# Editing a minibinder against a helix-turn-helix regulator

The target is a helix-turn-helix transcriptional regulator from a Deltaproteobacteria bacterium.

Target sequence: MEPKDFVRAVAGRLRALRDATGLSQRQLAERAGMQICEISRIETLARSPTLHTLSRLAAGLGLRLEDMLNTDEDPKLTVLLGRLRRATPEQQHQALQRVLAEVNRAK

Starting minibinder: EDPVDEIAELFPELFGEGEPRTMLRIMRFFRENGLIPRRARYYMQYLEEELEEARRSGGRRRERERIAERFIEFLRFYLREWRRA

Predicted starting complex, target first:
């Protein structure tokens, strides 16, 4: 993969992950300690982010840097796994109970 | 922002497609993070084999629906074993 193609893929991934978390650019900027224009410029390919910047953005999304770089994975799956990783075992258990209750009700 | 709500809201969106790759990734997550109960190992191995076959074949809609039901069965088993830990 050419370097510019990967940068383009990462920019698209950032936008997709932000959308999957339900965050605006402003909200992500606040979490990552960045200006909103920096996020906008990265998402529109007006600026190539450093690994440090991507790490800050990933942390702001509740994800790891490697999650940001895994451009072939479904963004909603990535976000789900990040939420599960950050959750306590008790929280994971409670969330899965609710999921199963909803699935049973829909039958 | 409640982590339980965030997980519970997102999880069902991933089941609607019945995508074997998604389910395999979630099962791998459980294994990699030590979340697989000892009593689930046989059932998980069986389900992984079915998901891998469905992934290779592309899977028809009815096949994907059946596999999603088996994945939900795995989650029910996991929750029962969790309470016993």
């Amino acid at each position: 993969m050419e370097p510019k193609d990967f940068v383009r893929a990462v920019a698209g991934r950032l936008r997709a992950l932000r959308d999957a978390t339900g965050l605006s650019q402003r909200q992500l900027a606040e979490r990552a300690g960045m200006q909103i224009c920096e996020i906008s410029r990265i998402e529109t390919l007006a600026r190539s982010p450093t690994l440090h910047t991507l790490s800050r953005l990933a942390a702001g999304l509740g994800l790891r840097l490697e999650d940001m770089l895994n451009t072939d994975e479904d963004p909603k799956l990535t976000v789900l796994l990040g939420r599960l990783r950050r959750a306590t075992p008790e929280q994971q258990h409670q969330a899965l109970q609710r999921v199963l209750a909803e699935v049973n009700r829909a039958k | 922002e409640d982590p339980v709500d965030e997980i519970a809201e997102l999880f069902p969106e991933l089941f609607g497609e019945g995508e074997p790759r998604t389910m395999l990734r979630i099962m791998r997550f459980f294994r990699e993070n030590g979340l697989i109960p000892r009593r689930a190992r046989y059932y998980m191995q069986y389900l992984e084999e079915e998901l891998e076959e469905a992934r290779r074949s592309g899977g028809r809609r009815r096949e994907r629906e059946r596999i999603a039901e088996r994945f939900i069965e795995f989650l029910r088993f996991y929750l029962r074993e969790w309470r016993r830990a």

Every structure and binding effect here is computed rather than measured.

## Step 1: F11Y

Problem: Is the binder edit F11Y predicted to improve on the starting design, our first parent?

Solution: No, it is a predicted step backward. In the parent, F11 on the binder's first helix rests against target L80, L96 and V99. The tyrosine variant cannot be placed reliably on the target, possibly because this greasy patch has little to offer a polar hydroxyl.

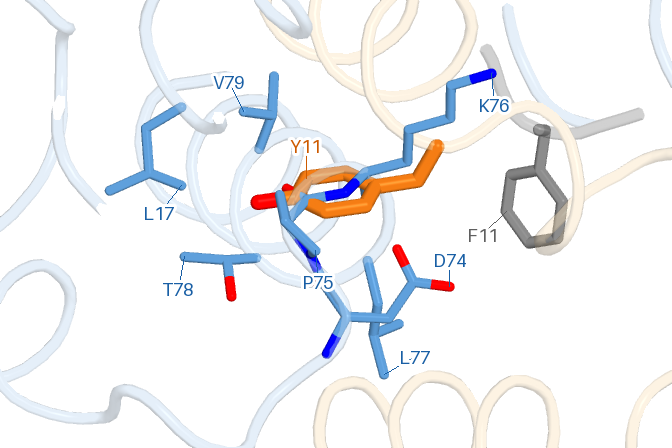
F11Y overlaid on the parent's pose near target D74 to V79, with the old side chain gray, the new one orange and target residues blue. Only one of the repeated predictions is pictured each time, with dashes for its possible hydrogen bonds; a bond that most other predictions lack is treated as absent in the text.

## Step 2: E6P

Problem: Is E6P expected to raise affinity, reduce it or leave it alone?

Solution: It is expected to reduce affinity. Binder E6 holds target R83 through packing, a salt bridge and a backbone hydrogen bond. Proline has no charge and restricts the backbone, and either could explain why the variant has no dependable pose.

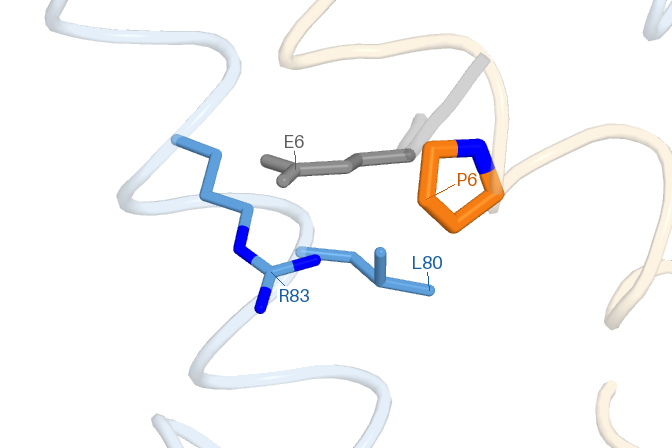
E6P with target L80 and R83.

## Step 3: R25E

Problem: Can R25E be regarded as beneficial for engaging the target?

Solution: No, it is predicted to be highly detrimental. R25, on the binder's second helix, pairs with target E73 and lies against L77 and L81, though it also sits near the like charge of target R85. Glutamate might suit R85, yet no convincing complex emerges. Whatever arginine supplies here seems to outweigh that repulsion.

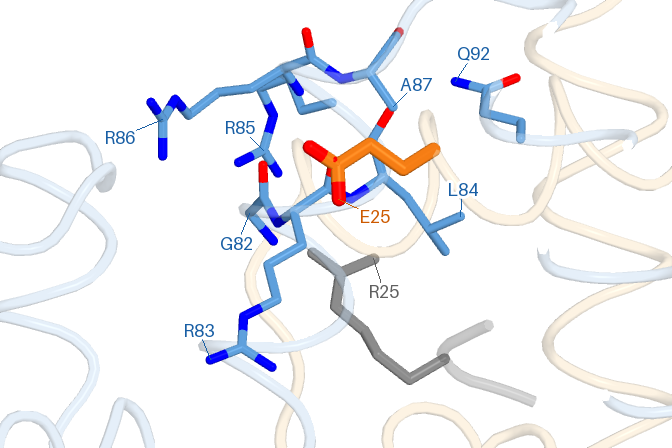
R25E overlaid on the parent's pose, with target residues including L84, R85 and R86.

## Step 4: D5P

Problem: Would you keep D5P or drop it?

Solution: Drop it; predicted binding suffers. Binder D5 forms a salt bridge with target R98, while the variant's placement is uncertain. Besides removing the charge, proline lacks the amide hydrogen used in helical hydrogen bonds, so it may disturb the first helix.

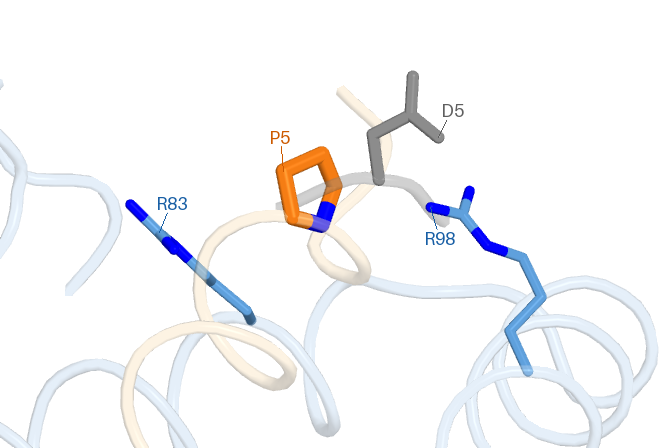
D5P overlaid on the parent's pose, with target R83 and R98.

## Step 5: P3S and I7D

Problem: Do P3S and I7D together damage the interface?

Solution: Yes, binding is predicted to suffer. Binder P3 touches target Q91, and binder I7 nestles against target R83, L84 and A95. The variant has no trustworthy pose. Burying a charge in place of isoleucine is a plausible cause, but this step cannot separate the two edits.

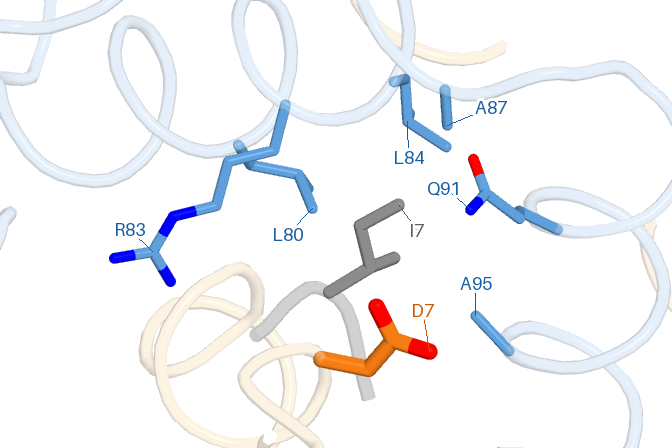
I7D overlaid on the parent's pose, with target residues including L80, R83, L84 and A95.

## Step 6: V4I and L79Q

Problem: Is the variant with V4I and L79Q an improvement on the parent?

Solution: No, the prediction is worse. Binder V4 meets target Q91, Q94 and A95, while L79 on the binder's fourth helix lies along target H93, L96, Q97 and L100. The variant's contacts are uncertain. Extra bulk at position 4, added polarity at position 79, or both could be responsible.

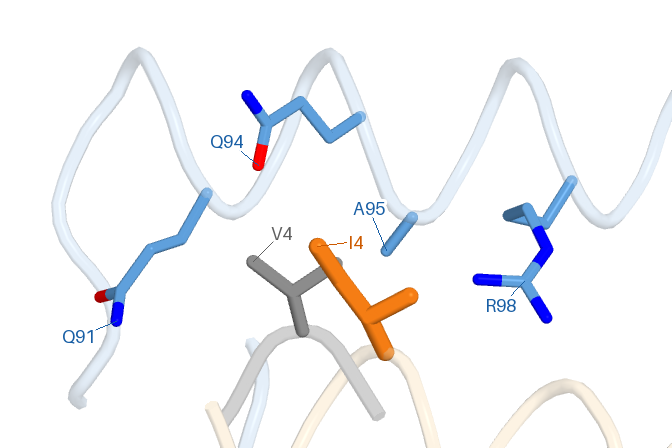
V4I with target Q91, Q94, A95 and R98.

## Step 7: D5F and A8G

Problem: Is the combination of D5F and A8G affinity-enhancing, affinity-reducing or neutral?

Solution: It is computed to be about neutral, so the parent stays. Binder position 5 gives up its salt bridge to target R98 and finds no lasting partner. Where binder A8 leaned on R98, glycine only grazes target R98 and E102.

Nearby contacts also shift: binder P3 moves from target Q91 to L84, binder I7 trades target R83 for R98 and V99, and binder E6 loses its backbone hydrogen bond. The gains may offset the losses.

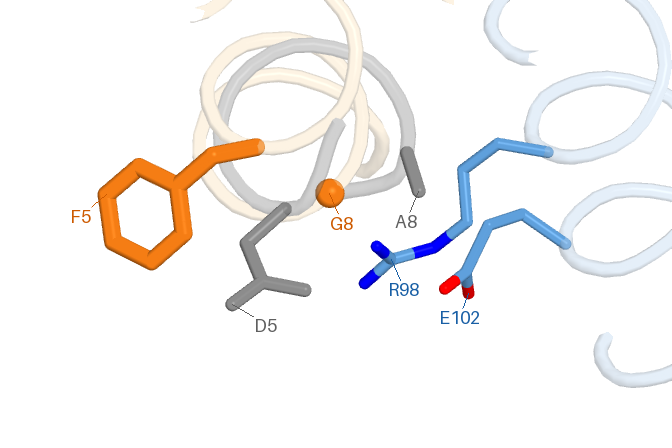
A8G and D5F with target R98 and E102, the parent overlaid on the new pose.

## Step 8: L14F

Problem: Does L14F help the binder engage the target?

Solution: Yes, it is predicted to help, and this variant becomes the parent. At position 14 of the binder's first helix, both leucine and phenylalanine contact target K76, L77 and L80. With the partners unchanged, a reasonable inference is that the broader ring covers the leucines and the lysine's hydrocarbon stem more fully.

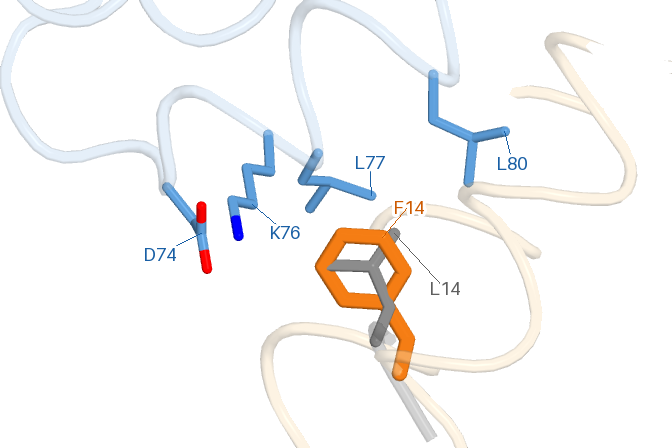
L14F with target D74, K76, L77 and L80.

## Step 9: V4A

Problem: Should V4A be kept or dropped?

Solution: Drop it; modelled binding falls sharply. In the current parent, binder V4 sits against target Q91, Q94, A95 and R98. Alanine has no branches to fill that space, and the variant finds no reliable pose. Valine probably helps anchor the start of the first helix.

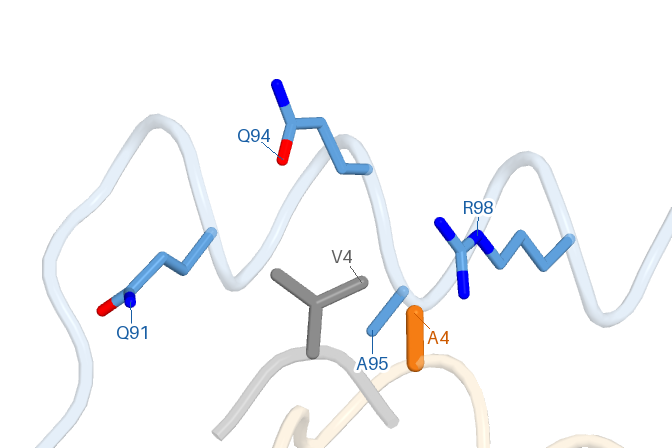
V4A with target Q91, Q94, A95 and R98.

## Step 10: I7Y and P12W

Problem: Does pairing I7Y with P12W harm the interface?

Solution: Yes, predicted binding suffers badly. In the parent, binder I7 fits against target R83, L84 and A95, and binder P12 touches target V99. The variant cannot be positioned with confidence. Large aromatic side chains may crowd the interface, though neither edit can be blamed alone.

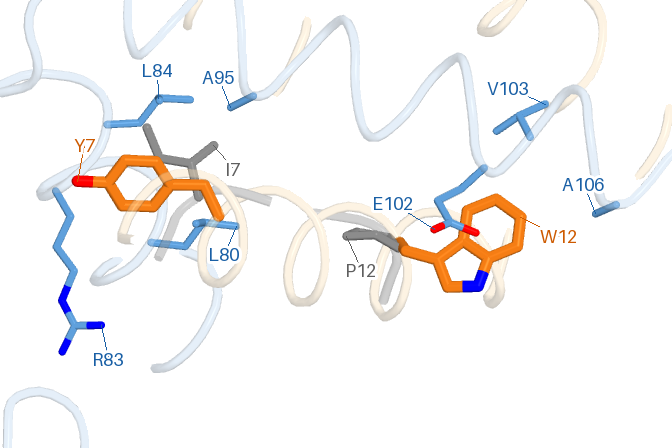
I7Y and P12W with target residues including R83, L84, A95, E102 and V103.

## Step 11: R25K and F29Y

Problem: Do R25K and F29Y improve on the parent?

Solution: No, they are predicted to be a large step backward. Binder R25 contacts target E73, L77 and L81, and its helix neighbor F29 covers target L81, L84 and R85. Both edits look conservative, one retaining the charge and the other the ring, yet no clear binding arrangement survives. This pair alone cannot show which matters.

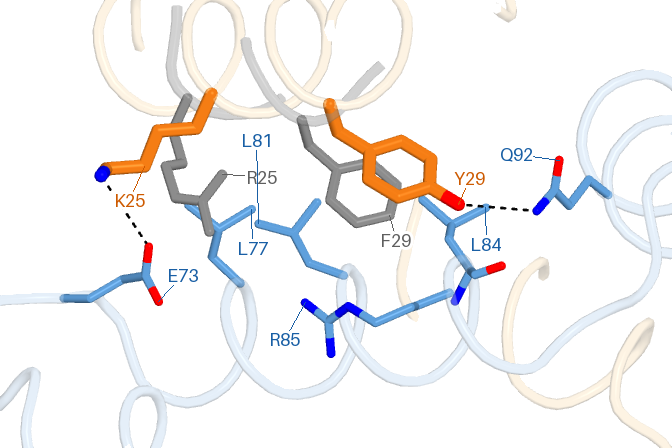
R25K and F29Y with target residues including E73, L77, L81, L84 and R85.

## Step 12: R25K

Problem: On its own, does R25K enhance affinity, reduce it or act neutrally?

Solution: It greatly reduces predicted affinity, again with no dependable pose. Positive charge is evidently not enough at binder position 25. Arginine's longer reach and flat guanidinium group may suit the surface around target L77 and L81 better than lysine does. R25K could account for the previous step by itself, leaving the effect of F29Y unknown.

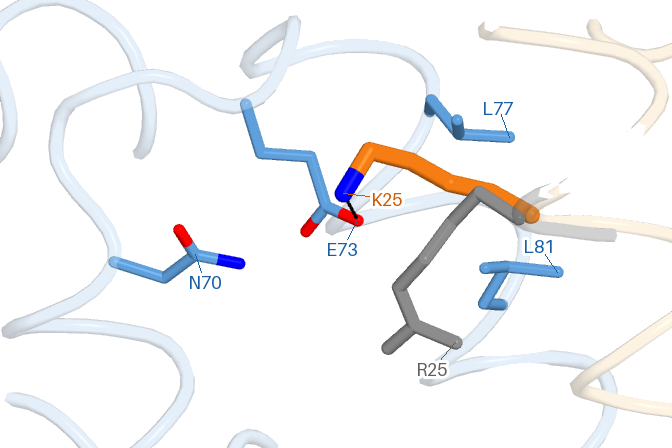
R25K with target N70, E73, L77 and L81.

## Step 13: D5E and P12L

Problem: Can D5E with P12L be considered beneficial?

Solution: Yes, the pair improves predicted binding, and both edits join L14F in the parent. Binder E5 preserves the salt bridge to target R98, while binder L12 keeps proline's contact with target V99 and adds E102.

Elsewhere, binder L10, F14 and L35 gain contacts with target R83, D74 and Q92, respectively. L10 leaves target K76, and binder E6 loses its backbone hydrogen bond. Leucine may offer better packing and a more regular helix, but the credit belongs to the pair.

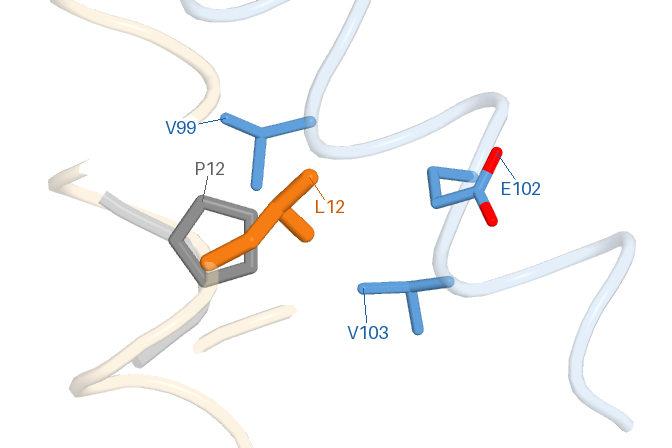
P12L with target V99, E102 and V103.

## Step 14: I7M

Problem: Is I7M one to keep or one to drop?

Solution: Drop it; computed binding weakens. Methionine retains isoleucine's contacts with target R83, L84 and A95 and adds L80, A87 and Q91. However, binder L10 loses touch with target V79 and R83. The longer, more flexible chain may gain its reach at a neighbor's expense.

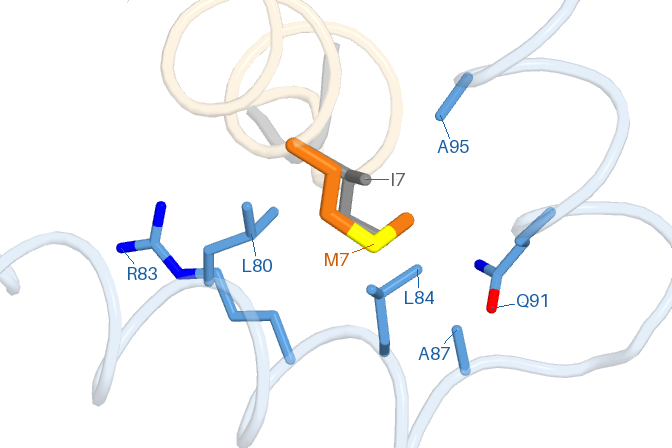
I7M with target L80, R83, L84, A87, Q91 and A95.

## Step 15: F15W and I72W

Problem: Do F15W and I72W damage the interface?

Solution: No, predicted binding holds about level, and the parent is unchanged. Binder F15 and I72 both touch target V103. After the edits, W15 has no consistent contact, while W72 reaches target L100 as well as V103. Binder L10 regains target K76, but binder R76 loses its hydrogen bond to target N104. These changes may roughly cancel.

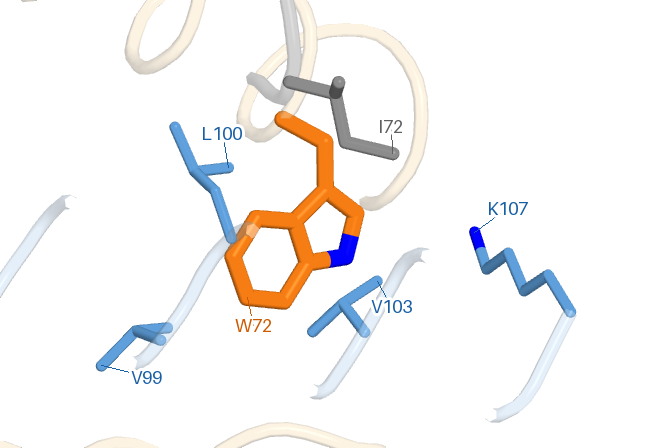
I72W with target V99, L100, V103 and K107.

## Step 16: E6W

Problem: Is E6W predicted to do better than the parent?

Solution: No, it is predicted to do worse. Tryptophan still lies against target R83 but cannot form glutamate's salt bridge, and binder L35 loses contact with target Q92. Together with E6P, this suggests that a negative charge is useful at binder position 6.

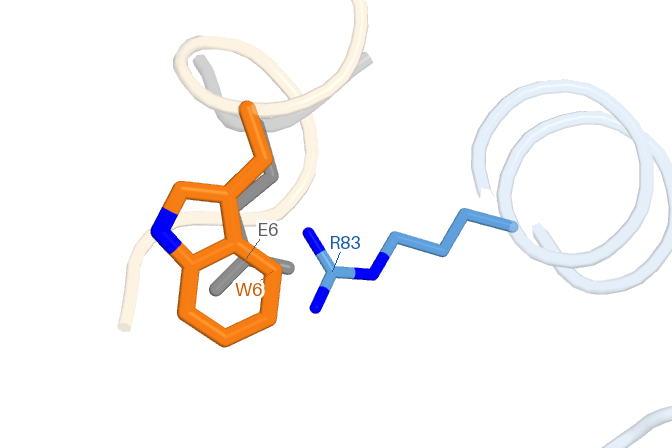
E6W with target R83.

## Step 17: F11I

Problem: Would you class F11I as affinity-enhancing, affinity-reducing or neutral?

Solution: It strongly enhances predicted affinity and enters the parent. Isoleucine keeps target L80 and V99 but gives up L96. Around it, binder I7 and I26 gain target L80, and binder F30 gains target L84. Binder L10 loses target V79, I26 loses target L77, and binder R25 loses its salt bridge to target E73.

A smaller side chain that is still hydrophobic may let the first two helices settle more snugly around target L80 and L84. That would also fit the poorer result for the larger, more polar tyrosine.

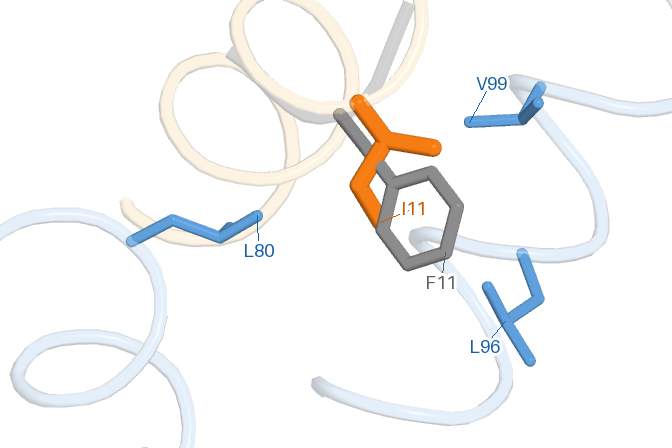
F11I with target L80, L96 and V99.

## Step 18: L79V and R83D

Problem: Are the binder edits L79V and R83D beneficial for engaging the target?

Solution: No, they are predicted to make little difference and are not carried forward. Valine keeps leucine's contacts with target H93, L96 and L100 but loses Q97. The binder's own R83, in a loop, has no steady partner, whereas aspartate there hydrogen bonds to target H93. The new bond may compensate for the lost packing.

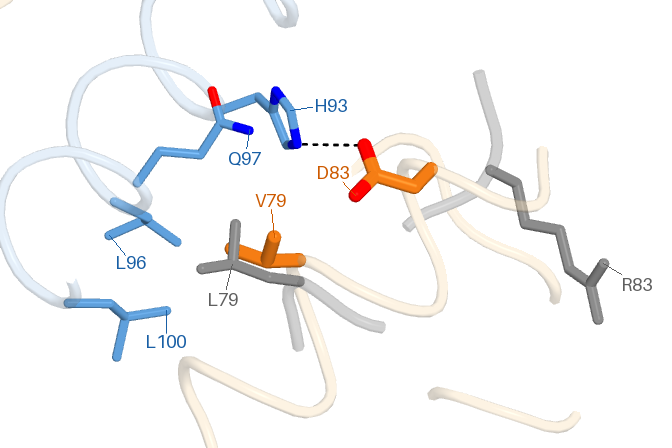
Binder edits L79V and R83D with target H93, L96, Q97 and L100.

## The resulting design

The best design is the parent from step 17, carrying D5E, F11I, P12L and L14F. It is predicted to bind far better than the start, with a confidently modelled interface.

Final sequence: EDPVEEIAELILEFFGEGEPRTMLRIMRFFRENGLIPRRARYYMQYLEEELEEARRSGGRRRERERIAERFIEFLRFYLREWRRA

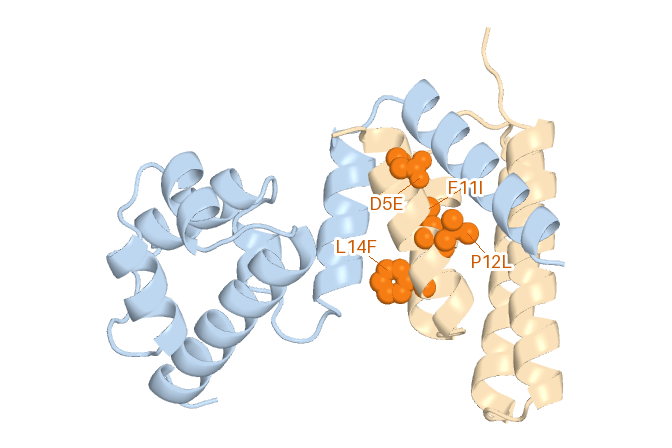
The whole final complex, with the target pale blue, the binder pale orange and side chains that differ from the start as orange spheres.

## What this target wants from a binder

The predictions favor well-fitted hydrophobic side chains against target L77, L80, L84, A95 and V99. On the binder's first helix, that means valine at 4, isoleucine at 7 and 11, and phenylalanine at 14. Size has to suit each site, since position 14 benefits from a larger residue and position 11 from a smaller one. Leucine at 12 is favored in combination with glutamate at 5.

Acidic binder residues E5, E6 and E13 border this core, pairing with target R98, R83 and K76, and the evidence for needing the charge is strongest at 6. Binder position 25 favors arginine over lysine or glutamate, although its salt bridge is absent from the final model. Binder F29 and F30 extend the packing across target L81, L84 and L96, while binder L75 and L79 cover target L96 and L100. Hydrophobic replacements at 72 and 79 are tolerated in the pairs tried.

The predictions argue against proline at binder positions 5 and 6, tryptophan at 6, alanine at 4, methionine at 7 and tyrosine at 11. Aspartate or tyrosine at 7 and glutamine at 79 also deserve caution, though each appears only alongside another edit.